Fitting a minibinder to a polymerase beta nucleotidyltransferase domain

The site posed a mixed chemical problem. Its loops presented tyrosine and phenylalanine rings among charged and polar groups, so a binder had to cover aromatic surface without stranding the hydrogen-bonding groups next to it. The target was a polymerase beta nucleotidyltransferase domain-containing protein from unclassified Candidatus Dependentiae, and the binder had 94 residues.

Target sequence: MNTQTIDEKTKAKLIAVLKALFPEAKIYLYGSYAKGEARPYSDIDLALDAGERITGGRIDEAKSMLRESNIFYSIDLVDVWGIPQHMRDEIKKEWILWKD

Starting binder: SRSAEELIEEIRRILEELASNPGFFEGMKDQISEESYREYVEGVLEELRNPGPKAEEALKAAARIVINNQDGIPDPERRRRILQLIQEALRRLQ

In the starting model, binder helices 2 and 3 and the loop preceding helix 2 gathered around the target's Y41, F72 and Y73, with polar contacts extending to target residues such as D7, K9, K13 and R39. All structures and binding effects here came from computation, with nothing measured. In each round a script changed the parent sequence, meaning the best design up to that point.

1. E46S made no appreciable difference to predicted affinity, and the parent sequence was kept. This helix 2 glutamate only grazed the target's R39, and serine did the same. Although glutamate and arginine carry opposite charges, the pair seemed too loosely associated to contribute much.

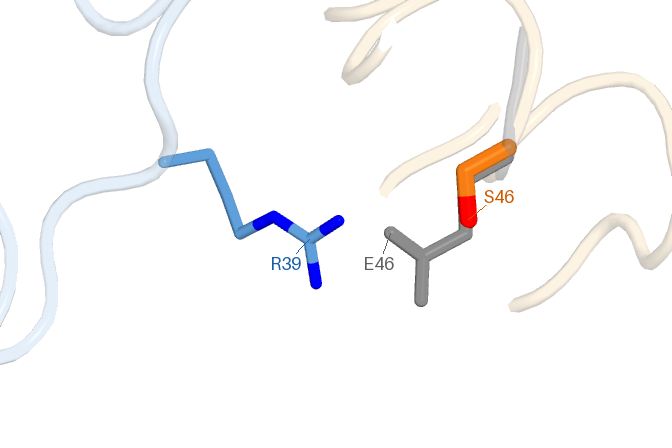
E46S beside target R39, with the old side chain in gray, the new one in orange and the target in blue. Dashes in these pictures mark polar contacts in a single prediction; only those that persist from model to model count as bonds in the text.

2. S33N with Y40K appeared to compromise predicted binding severely. In the parent sequence, loop residue S33 hydrogen-bonded to the target's D7 through backbone and side chain, while Y40 on helix 2 lay against the target's Y41, F72 and Y73. The variant could not be placed reliably. A charged lysine among those rings was a plausible cause, but its effect could not be separated from that of the asparagine.

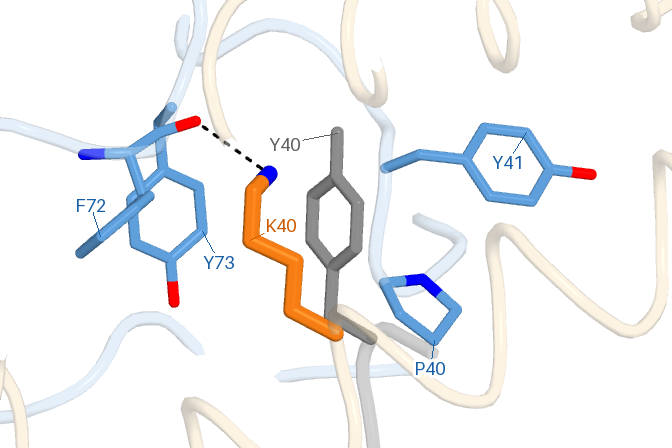
Y40K with target residues P40, Y41, F72 and Y73.

3. The computed outcome of K29E was a more stable complex, and the variant became the parent sequence. The loop lysine had made a backbone hydrogen bond to the target's K9. Glutamate kept that bond and added a salt bridge to the same residue. The gain probably came from turning a positive charge negative beside a target lysine.

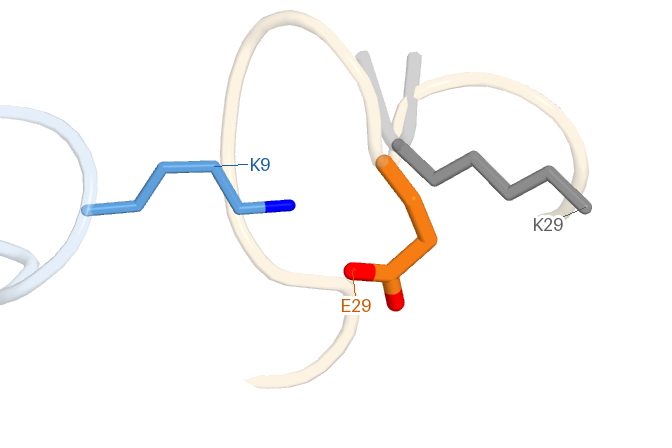
K29E next to the target's K9.

4. With S36T and G72S, predicted affinity fell far below that of the parent sequence. S36 on helix 2 had nestled against the target's D7 and hydrogen-bonded to it, whereas threonine only brushed target D7 and Y73. The backbone bond from binder S33 to D7 also disappeared, as did the bond from binder E39 to target Q4. Threonine's extra methyl may have crowded this corner. Binder position 72 had no lasting target contact as glycine or serine, though an effect on its loop could not be excluded.

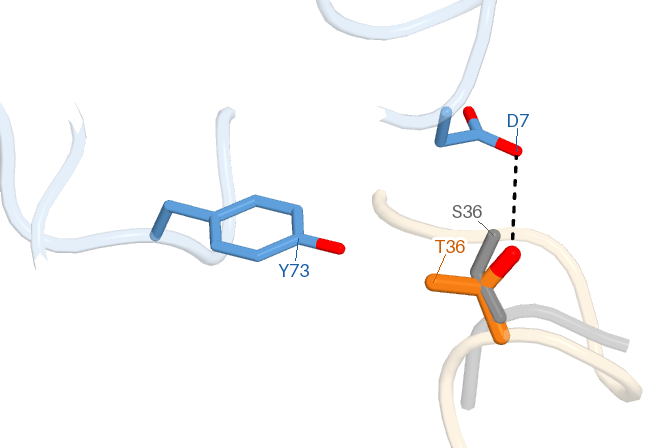
S36T with the target's D7 and Y73.

5. E47P with K54Y appeared to weaken modelled binding greatly. E47 on helix 2 had formed a salt bridge with the target's R39, and loop residue K54 had rested against the same arginine. No dependable arrangement emerged for the variant. Proline removed the charge and probably disturbed the helix, since it has no amide hydrogen to donate, but the bulky tyrosine may also have contributed.

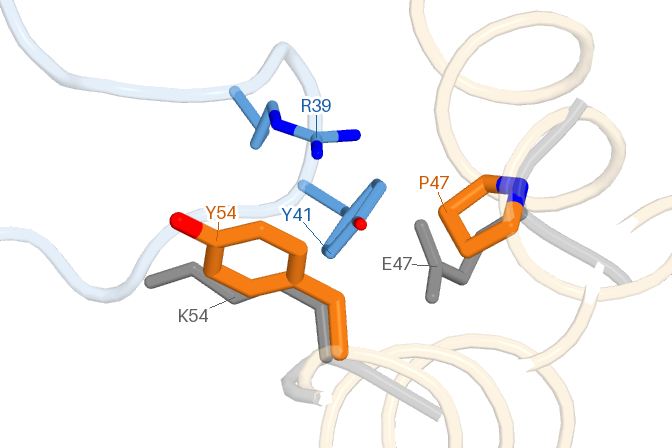
K54Y and E47P near target R39 and Y41, with the variant laid onto the earlier design's pose.

6. Y40M with E57M strongly destabilized the predicted complex. M40 still touched the target's Y41, F72 and Y73. On helix 3, E57 had leaned on target Y41 close to the like charge of target D43, and methionine removed that charge while contacting target Y41 and S42. Elsewhere, despite some new contacts, binder D30 lost its backbone bonds to target K13 and N70, and binder R64 its bond to the backbone of target Y73. Those losses, or the missing aromatic ring, may have outweighed any electrostatic relief.

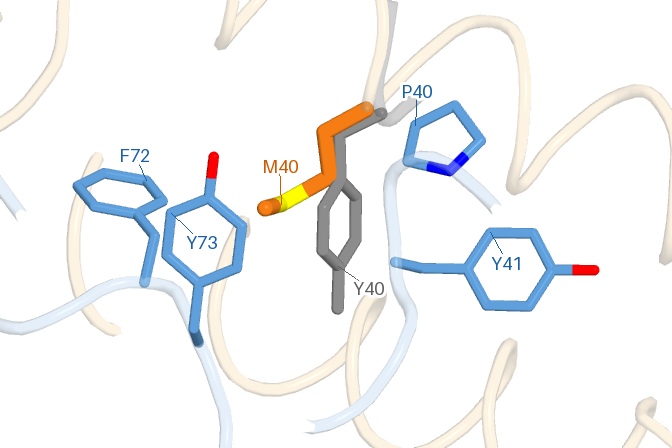
Y40M among target residues P40, Y41, F72 and Y73.

7. I32Q with E39D brought a steep decline in predicted affinity. Loop residue I32 had sat against the target's F72 and Y73. Glutamine left Y73, touching target I71 and F72 and hydrogen-bonding to the backbone of target N70, and the neighbouring binder residues E29 and D30 lost their backbone bonds to the target. On helix 2, the shorter D39 gave up the bond to target Q4 and merely skimmed target P40. A polar residue at 32 may have drawn the loop out of position, although neither change was tested alone.

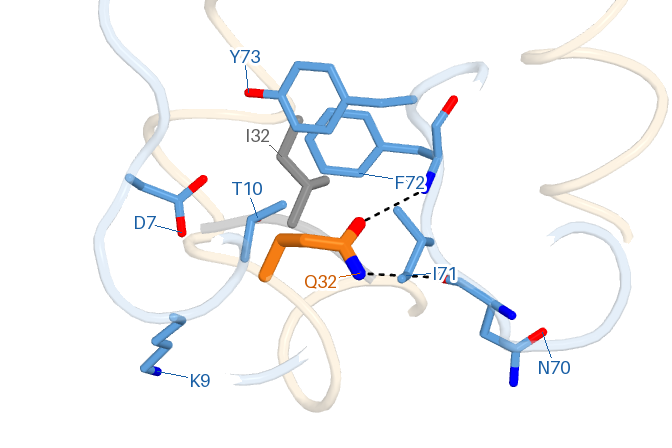
I32Q with nearby target residues, including N70, I71, F72 and Y73.

8. S36D appeared to compromise binding in the prediction. Where the serine hydroxyl had hydrogen-bonded to the target's D7, aspartate set one carboxylate close to another. Binder S33 also lost its bonds to D7, and binder E29 its backbone bond to target K9. Repulsion probably added to the cost of replacing a small, well-placed donor.

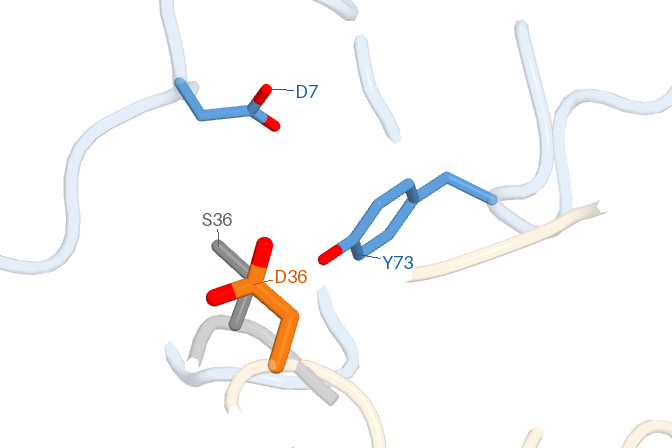
S36D beside target D7 and Y73.

9. The outcome of E29D with A58F was a much less stable computed complex, with no trustworthy binding geometry. E29 had bonded to the target's K9 through its backbone and carboxylate, and aspartate offered the same charge with less reach. A58 on helix 3 had fitted directly against the target's Y41, where a phenyl ring may have found no room. Either change could have been responsible.

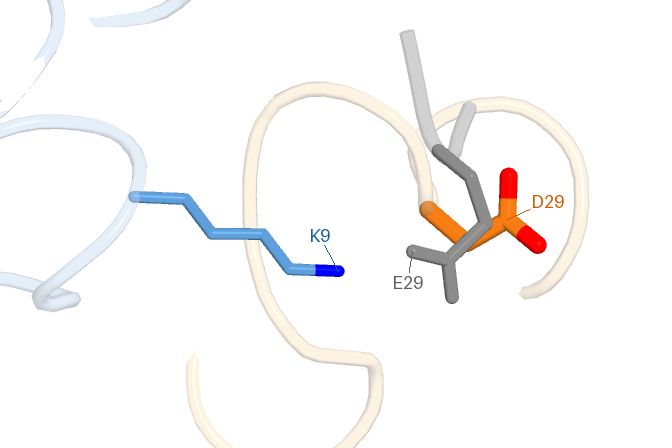
E29D with the target's K9.

10. Y40R sharply lowered predicted affinity. The tyrosine had been seated among the target's Y41, F72 and Y73, but with arginine the binder had no well-defined placement. This single change suggested that the aromatic cluster was a poor home for a flexible, charged side chain, in keeping with the lysine variant of round 2.

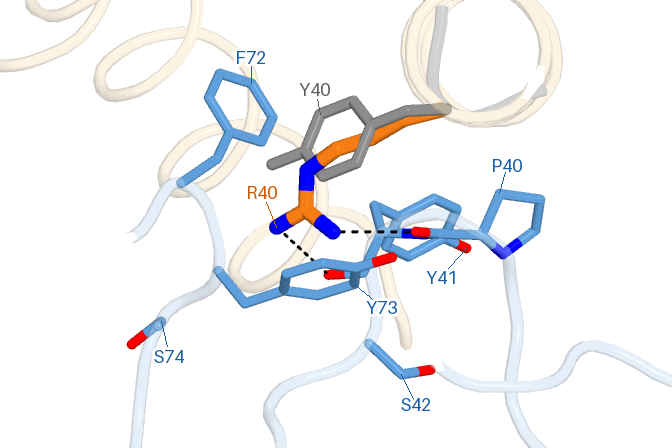
Y40R with surrounding target residues, including Y41, F72 and Y73.

11. E29D with S36N appeared to impair computed binding badly. D29 retained the backbone bond to the target's K9 but lost the salt bridge. N36 still hydrogen-bonded to target D7, yet lacked serine's close fit, and binder S33 lost its bonds to that aspartate. A new contact between binder E39 and target P40 did not compensate. Threonine, aspartate and asparagine at 36 had each coincided with loss of the S33 backbone bond, suggesting that serine's small size mattered.

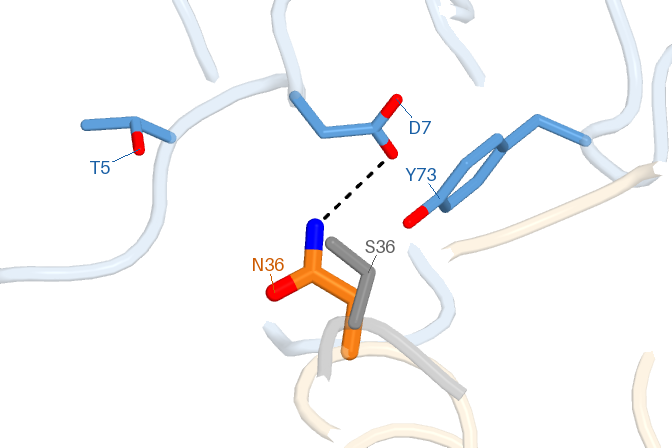
S36N near target T5, D7 and Y73.

12. Q31R left the predicted stability of the complex essentially unchanged and was not carried forward. The loop glutamine had lain against the target's N70 and F72. Arginine stayed on N70 and added a hydrogen bond to it, but no longer met F72. The polar gain and the packing loss may have roughly cancelled.

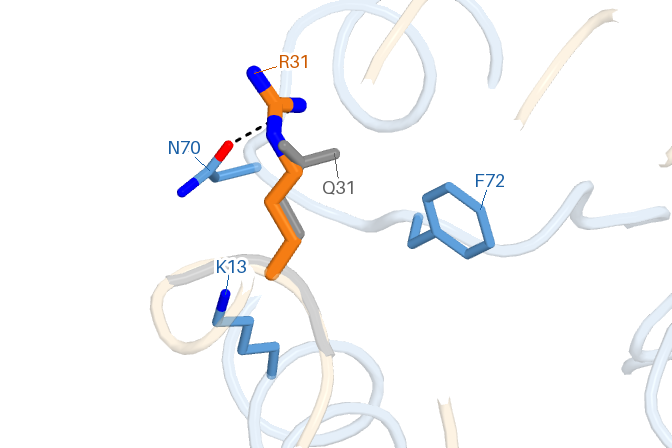
Q31R with target residues K13, N70 and F72.

13. For G43L, predicted affinity was far lower than for the parent sequence. This helix 2 glycine had made only glancing contact with the target's P40 and Y41, and the leucine variant could not be positioned with confidence. Glycine's lack of a side chain probably let the helix approach the target loop, so light contact had not necessarily meant spare room.

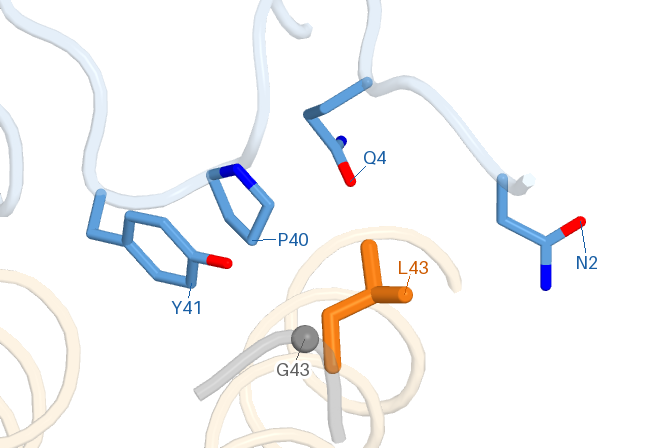
G43L with the target's N2, Q4, P40 and Y41.

14. E39K with N68Y appeared to boost predicted binding, and both changes joined K29E in the parent sequence. K39 gave up glutamate's hydrogen bond to the target's Q4 and only grazed target P40, while binder R64 lost its bond to the backbone of target Y73. On helix 3, Y68 rested on the target's F72, as asparagine had. The contacts alone did not explain the gain. A tyrosine ring might have covered F72 better than a small amide, but neither change could be credited separately.

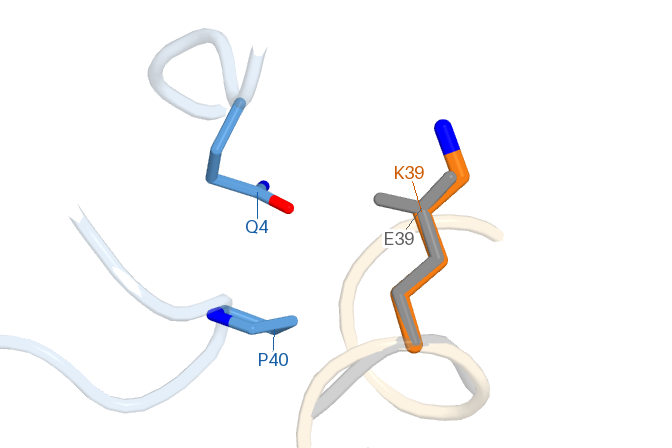
E39K near target Q4 and P40.

15. I32M greatly destabilized the modelled complex. Methionine met the target's F72 and Y73 just as isoleucine had, but the backbone bond from binder D30 to target K13 was lost. Hydrophobicity alone was apparently insufficient. The stiffer, beta-branched isoleucine may have held the loop in a shape that neither methionine nor the glutamine of round 7 could maintain.

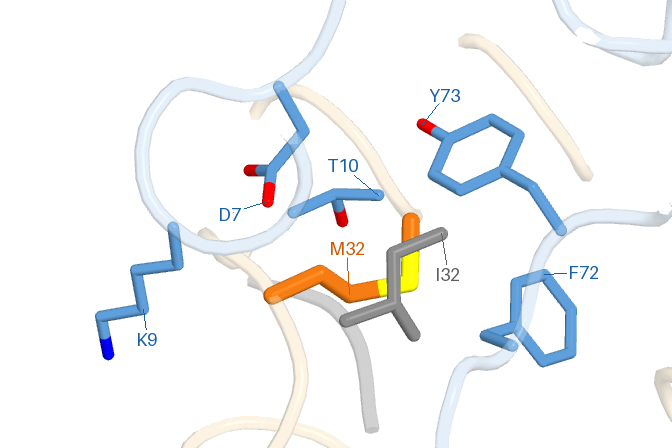
I32M with target D7, K9, T10, F72 and Y73.

16. A58I produced a decline in predicted affinity. Both alanine and isoleucine contacted the target's Y41, and binder E47 even gained a contact with that ring, so no lost interaction accounted for the result. The larger side chain may have crowded Y41, as suspected for phenylalanine in round 9.

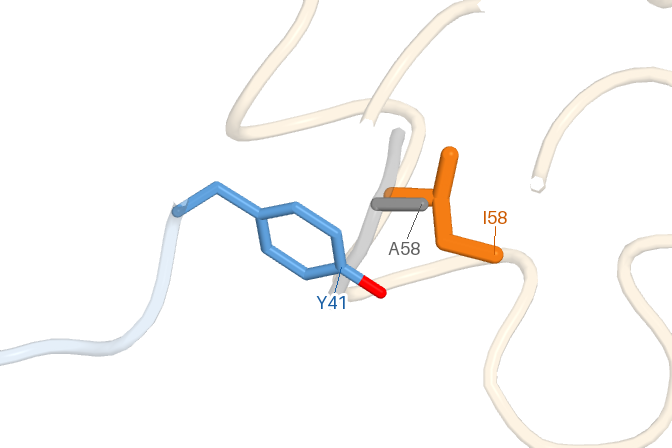
A58I beside the target's Y41.

17. E29L with I32M appeared to undermine predicted binding severely. Leucine preserved the backbone bond to the target's K9, which was all that E29 showed in the model of this parent sequence. M32 stayed on target F72 and Y73, but binder D30 again lost its bond to target K13, although binder R64 regained its bond to the Y73 backbone. Because I32M had been very costly alone, this round said little about leucine.

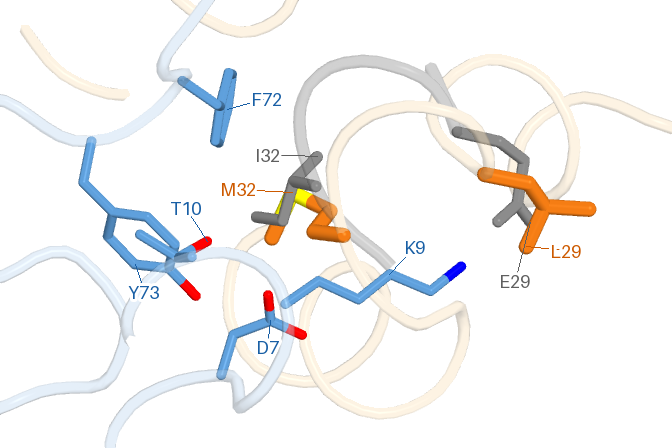
I32M and E29L with target residues including K9, F72 and Y73.

18. The predicted outcome of I32M with A58L was a far less stable complex. M32 touched the target's D7 as well as F72 and Y73, and L58 remained on target Y41, but the binder shifted. Its Q31 gained a hydrogen bond to target N70, and its K39 bonded to target T3 and Q4. Meanwhile, binder Y40 came away from target Y41 and Y73, and binder D30 from target K13. New bonds at the rim seemed a poor exchange for the central packing and the loop's anchor.

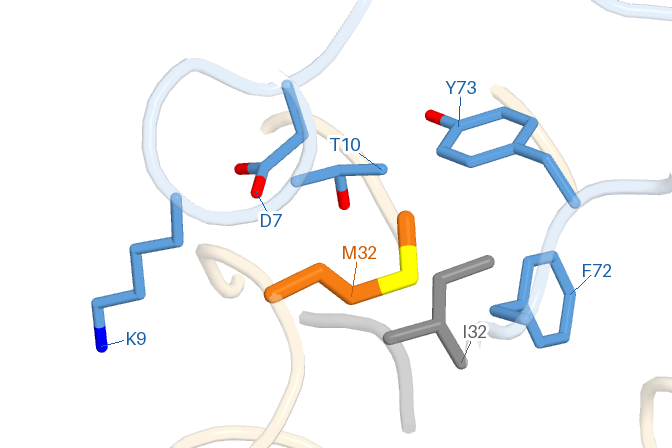
I32M in the double variant, with target D7, K9, T10, F72 and Y73.

The best design overall came from round 14 and carried K29E, E39K and N68Y. It was predicted to bind far better than the starting design, and its interface was modelled with confidence.

Final binder: SRSAEELIEEIRRILEELASNPGFFEGMEDQISEESYRKYVEGVLEELRNPGPKAEEALKAAARIVIYNQDGIPDPERRRRILQLIQEALRRLQ

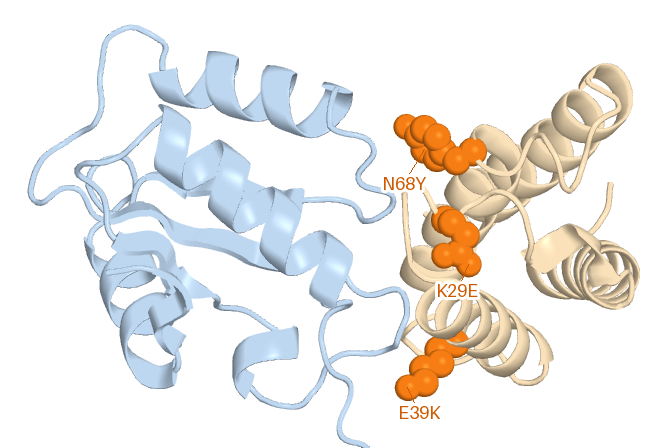
The whole final complex, with the target in pale blue, the binder in pale orange and the side chains that differ from the start as orange spheres.

The predictions favored a close fit around the target's Y41, F72 and Y73, with binder Y40 spanning the rings and the branched I32 beside it. Binder M28, Q31, Y37, R64 and Y68 also covered target F72, while binder V44, E57, A58 and A61 surrounded target Y41. Near that tyrosine, small residues were preferred, with glycine at 43 and alanine at 58.

Around this core, the models favored serines at 33 and 36 for the target's D7, and a loop whose backbone at 29 and 30 could reach target K9 and K13. Binder E47 retained its salt bridge to target R39. Glutamate was preferred to lysine at 29, although its salt bridge was absent from the final model, and binder K39 and Y68 were supported only as a pair. The predictions argued against positive charge at 40, flexible unbranched side chains at 32, larger or acidic residues at 36, added bulk at 43 or 58 and, less certainly, proline within helix 2.